Mutating a minibinder against carboxy-S-adenosyl-L-methionine synthase

The target was carboxy-S-adenosyl-L-methionine synthase from Dichelobacter nodosus.

Target sequence: MNEFFRDDIFNRPQNVVDFRFDERTAAVFPDMIHRSIPAYASLLHMLGVIAGTYVQEGDHIYDLGCSLGGATLSLSRFIPKTAHITAVDSSPAMVQRFRAYVEGAALHHIEVLEADIIHLPLKSSRVIVMNFVLQFIPPPARDALIAKIYQALTEGGILLLAEKTQPEDDLLRTWHEAFKASQGYSALAIAQKREALENVMKIETETAERVRLQAAGFRRVLPYFQGMMFKAWVAIK

Starting binder: SFFFDDDDDDELEAYKEFLEEVFEDLQDELEEFEENGEELSPEEAKEFWSMFNAVGEEYSYVTDS

Every structure and effect on binding described here is a prediction model's presumably sensible guess, and none was measured.

The first step changed three neighbours in the binder's second helix: G to A at position 56, E to N at 57 and E to D at 58. G56 had grazed target P30 and H34. E57 had hydrogen-bonded to target S36, touched I37 and Y40 and formed a salt bridge with R194, while E58 had bonded to the target's G70 backbone. The mutant ranked better and became the reference. A56 now met target I33, N57 kept only Y40, and D58 held its hydrogen bond while settling against G70. The shorter acid may have fitted more snugly, though no single mutation could be credited.

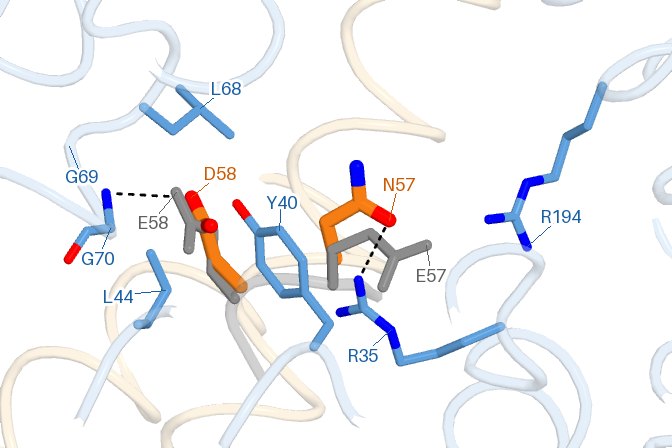
E to D at 58 and E to N at 57 near target Y40, G70 and R194, with old side chains gray, new ones orange and target residues blue. Only one of the repeated predictions is pictured each time, with dashes for its possible hydrogen bonds; some don't hold up in repeat predictions, and the text doesn't count them.

Step two made F to L at position 18, E to Y at 38 and V to L at 55. F18 had rested on target L68, R97 and Y101; the other two had made only glancing contacts. Predicted binding was greatly reduced. The pose shifted, and although L55 reached target I33, L18 lost L68 and Y38 stayed peripheral. Leucine was perhaps too small to cover the ring's patch.

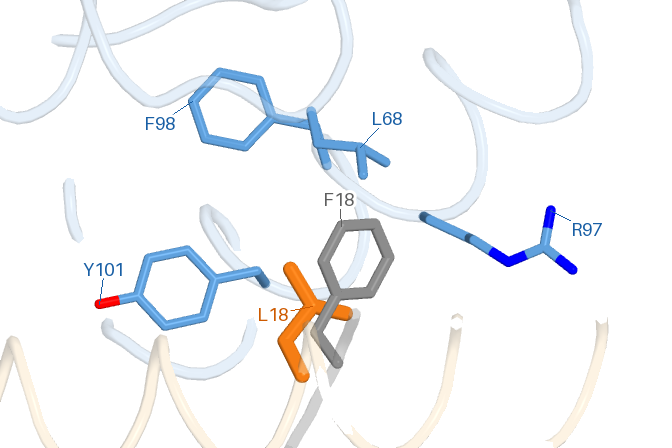
F to L at 18, with target L68, R97, F98 and Y101.

Next, again from the step-one reference, came L to W at position 40, N to Y at 57 and Y to V at 59. On the target, L40 had contacted Q14, V16 and F19, N57 had touched Y40, and Y59 had covered F29 and I33. This combination ranked worse. In an altered pose, W40 retained target F19 and Y57 added I33 and I37, but V59 found no lasting partner. Uncovering that hydrophobic surface may have outweighed the gains.

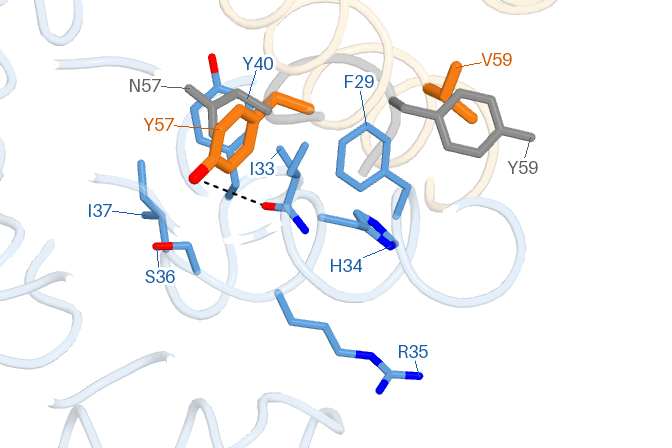
N to Y at 57 and Y to V at 59, with target F29, I33, I37 and Y40.

Step four paired F to I at position 18, over target L68, R97 and Y101, with F to W at 52, beside target F21. The pair was predicted to diminish binding. W52 extended to target M32, I190 and R194, but I18 kept only Y101, and binder Y15 lost its hydrogen bond to target G70. This again suggested that position 18 needed a broad ring.

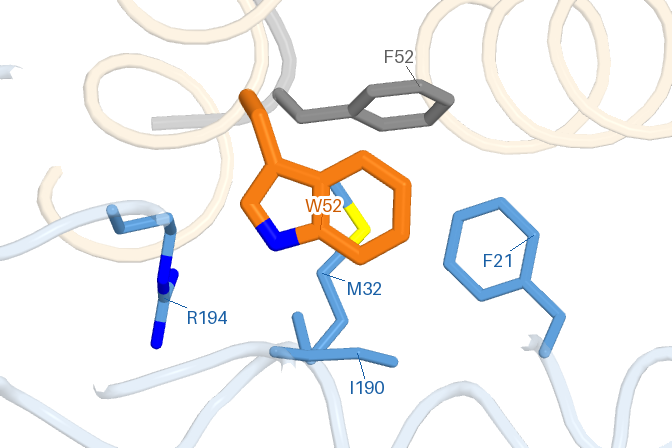
F to W at 52, with target F21, M32, I190 and R194.

The fifth step introduced L to Y at position 30, S to Y at 50 and Y to E at 61. L30 had touched target V16 and F19, and S50 had brushed M94 and L197. Y61 had sat among target A41, L44, H45 and S74, hydrogen-bonded to R77. The design ranked far worse. Both new tyrosines made hydrogen bonds, and E61 formed a salt bridge with target R77 but otherwise kept only L44. A charge pair was probably a poor substitute for a ring filling the space between target helices.

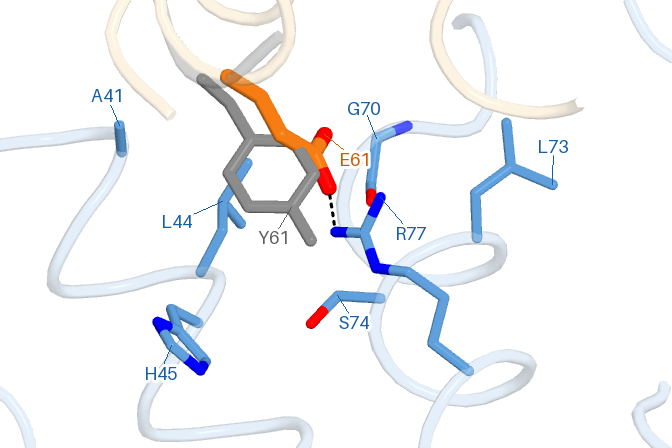
Y to E at 61, with target A41, L44, H45, S74 and R77.

Step six took F to Y at position 33, next to target V16, and W to A at 49, whose indole had spanned target F10, F19, I190, K193 and L197. Predicted binding was essentially unchanged, and the reference stood. Y33 lost steady contact and A49 met target F29 and L197. The binder shifted, and its D8 and E11 formed salt bridges with target K81, possibly compensating for the missing indole.

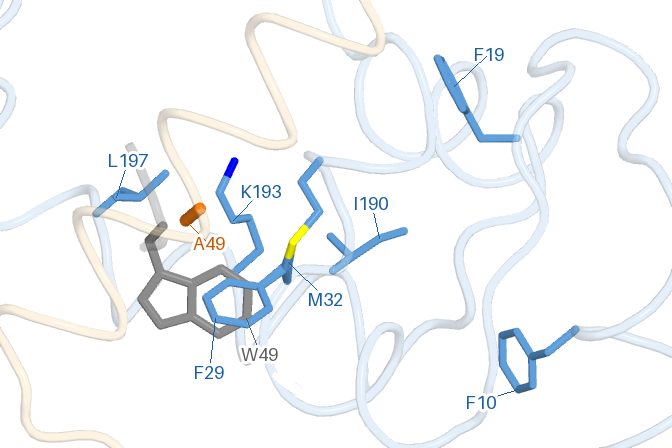
W to A at 49, with target F10, F19, F29 and L197.

In step seven the mutations were Y to T at position 15, F to E at 18 and S to K at 60. Y15 had hydrogen-bonded to the target backbone at L68 and G70 and leaned on L73 and Y101. F18 had covered the adjoining patch, and S60 had touched target R35. Predicted binding was sharply reduced. The binder could not be placed reliably, so no new contacts could be read. Removing both rings plausibly stripped the first helix of its anchor.

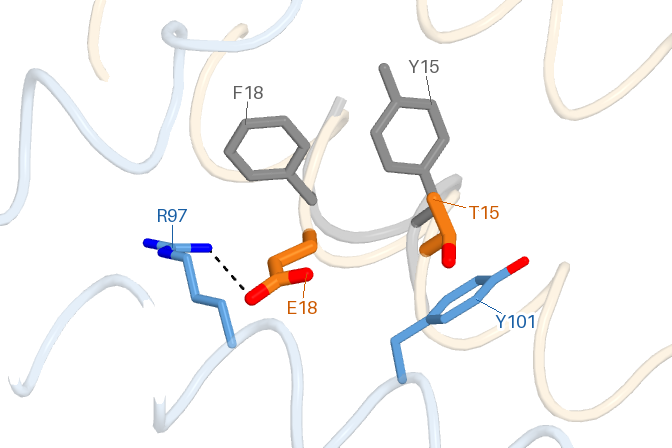
Y to T at 15 and F to E at 18, with the old binder laid onto the new pose near target R97 and Y101.

Step eight tried L to W at position 12, A to M at 56 and S to E at 65. L12 and, faintly, S65 had contacted target R77, and A56 had met I33. These mutations were expected to reduce affinity. W12 added target L73, M56 traded I33 for F5, I9, F10 and R35, and E65 held nothing. The extra bulk may have displaced the binder, whose Y15 no longer rested against target G70.

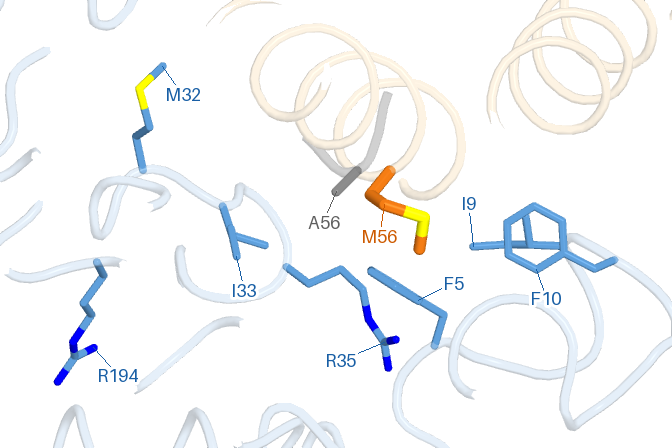
A to M at 56, with target F5, I9, F10, I33 and R35.

The ninth step combined V to W at position 22, F to L at 23 and K to S at 46. V22 had touched target R97, F23 had lain against F21, F29 and M32, and K46 had skimmed F10. It ranked far worse than the reference. L23 met target F29 and I33, and S46 remained marginal. W22 spread over target L68, A93, M94 and R97 while binder F18 lost L68, so the indole may have crowded an already occupied site.

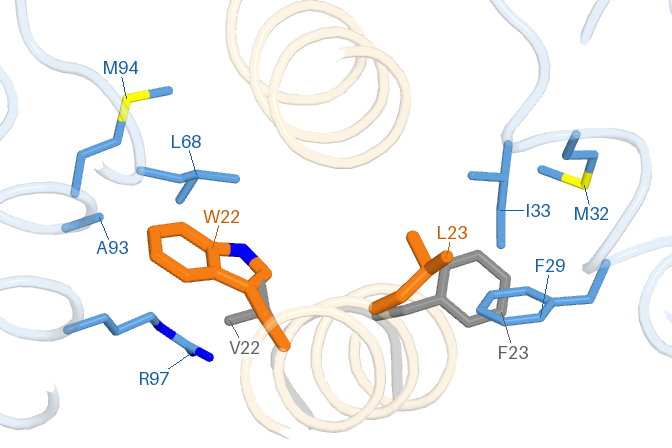
V to W at 22 and F to L at 23, with target F29, I33, L68, M94 and R97.

Step ten made F to L at position 2, F to K at 23 and K to H at 46. Of these, only F23 had been firmly engaged, with target F21, F29 and M32. Predicted binding was reduced. L2 stayed free and H46 nearly so, while K23 touched only target I33 and binder L19 came off target L68. Losing the phenyl ring perhaps unsettled the pose, which moved with both replacements at 23.

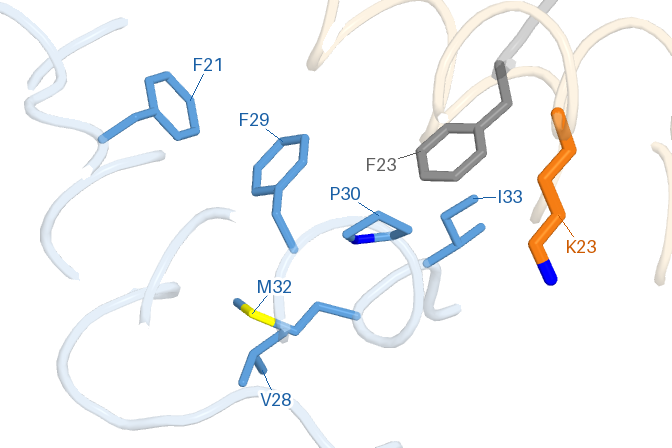
F to K at 23, with target F21, F29, M32 and I33.

Then came V to T at position 22, beside target R97, and D to N at 58, which had bonded to the target's G70 backbone. The design ranked about the same and was not kept. T22, similar in shape to valine, still touched R97. N58 lost the hydrogen bond, suggesting that it was dispensable or offset by small gains elsewhere.

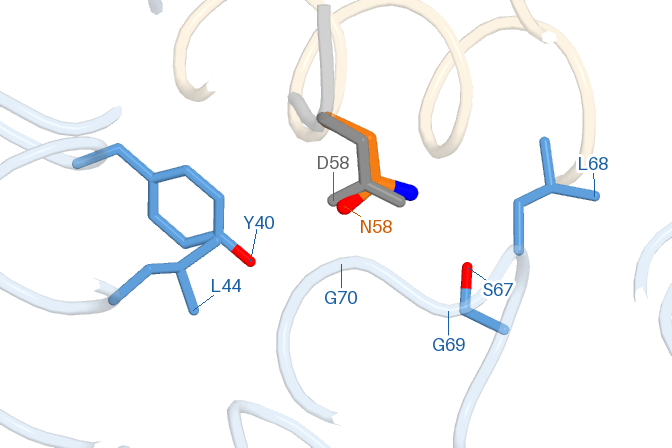
D to N at 58, with target Y40 and S67 through G70.

Step twelve brought A to S at position 14, Q to M at 27 and S to Q at 65, where the old residues had just reached target Y101, F21 and R77, respectively. Predicted binding was slightly improved, making this the new reference. S14 hydrogen-bonded to Y101, Q65 did likewise with R77, and M27 lay against F21. The gain was perhaps limited because binder F23 lost F21 and binder E29 lost its salt bridge to target R97.

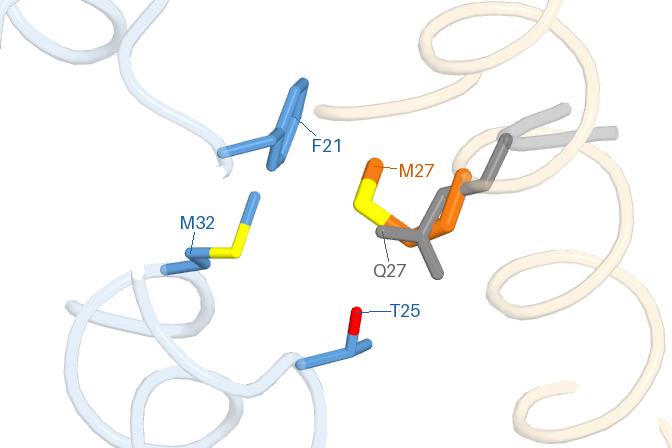
Q to M at 27, with target F21, T25 and M32.

Step thirteen changed F to L at position 4, M to I at 51 and N to S at 53. F4 had contacted target R77 and F78, M51 had stretched across L68, A93, M94 and R97, and N53 had hydrogen-bonded to R194. Expected affinity hardly moved, so the reference stayed. L4 disengaged, I51 kept only target M94, and S53 touched target F5. A new salt bridge from binder E11 to target K81 may have helped, but the contacts did not clearly explain this tolerance.

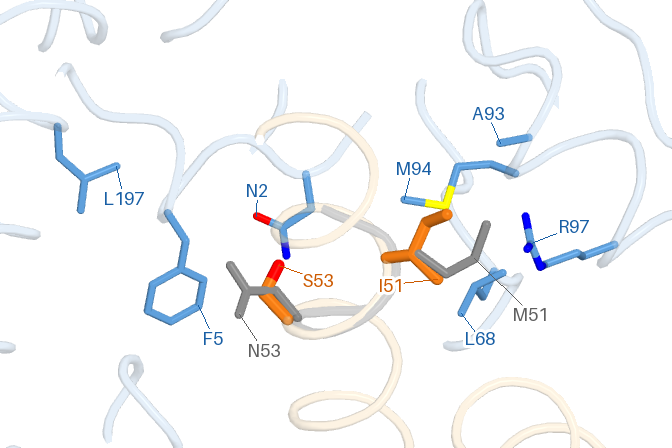
M to I at 51 and N to S at 53, with target F5, L68, A93, M94 and R97.

In step fourteen, E to L at position 11 accompanied N to S at 53. E11 had hovered near target S76, Y101 and L107, and N53 had bonded to R194. The pair was predicted to boost binding and was carried forward. L11 nestled against target L73 and L107, and S53 met M32. As the pose shifted, binder D8 and E29 formed salt bridges with target R77 and R97, while binder F23 left target F29 and M32. Placing leucine among leucines was the likeliest benefit, although neither mutation was tested alone.

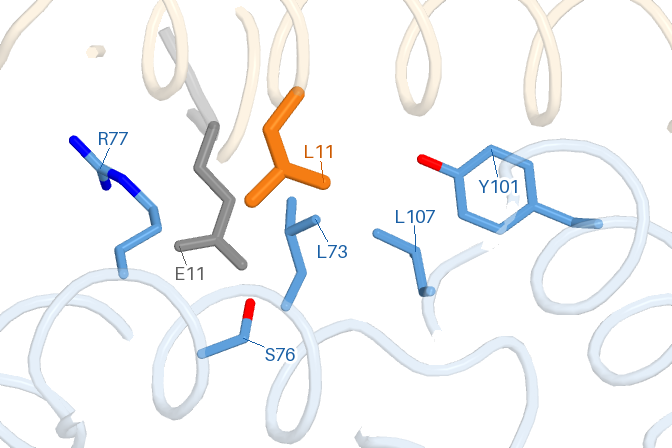
E to L at 11, with target L73, S76, Y101 and L107.

Step fifteen made F to L at position 4, next to target R77 and F78, and D to S at 64, next to target A41. Predicted binding was about unchanged, and neither was kept. L4 only grazed R77, as S64 did A41, but binder F2 took over target F78, possibly cushioning the loss.

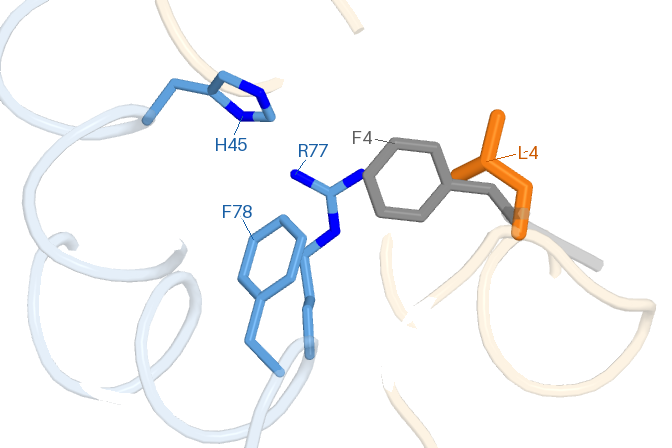
F to L at 4, with target H45, R77 and F78.

The best design was therefore the step-fourteen reference, carrying the mutations of steps one, twelve and fourteen. It ranked far better than the start, and its interface was predicted with confidence.

Final binder: SFFFDDDDDDLLESYKEFLEEVFEDLMDELEEFEENGEELSPEEAKEFWSMFSAVANDYSYVTDQ

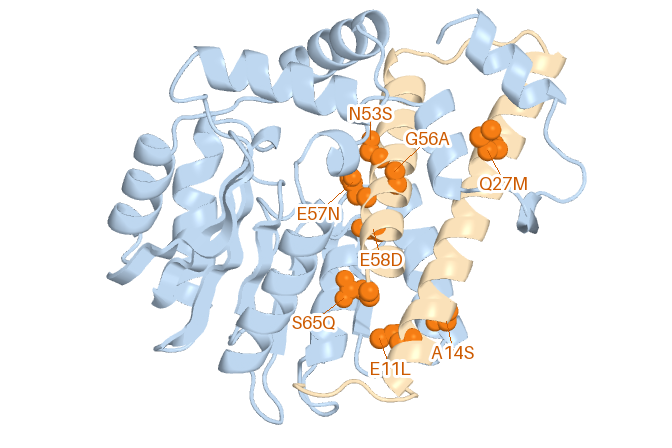
The final complex, with the target pale blue, the binder pale orange and side chains that differ from the start as orange spheres.

Since mutations always came in groups, the target's preferences had to be inferred. The predictions favored aromatic anchors on the binder: Y15 at the target's L68 to G70 backbone, F18 across L68, R97 and Y101, and Y61 among L44, H45, S74 and R77. Around these they favored a leucine at binder position 11 facing target L73 and L107, hydrogen-bonding side chains at 14 and 65, compact residues at 22 and 56 to 58, and acids within reach of target R77, K81 and R97. Binder positions 4, 49, 51 and 64 appeared tolerant. The predictions argued against replacing the anchor rings with smaller or charged side chains, adding bulk at 22 or 56 and, at least in the earlier pose, removing the ring at 23, even when such designs picked up contacts elsewhere.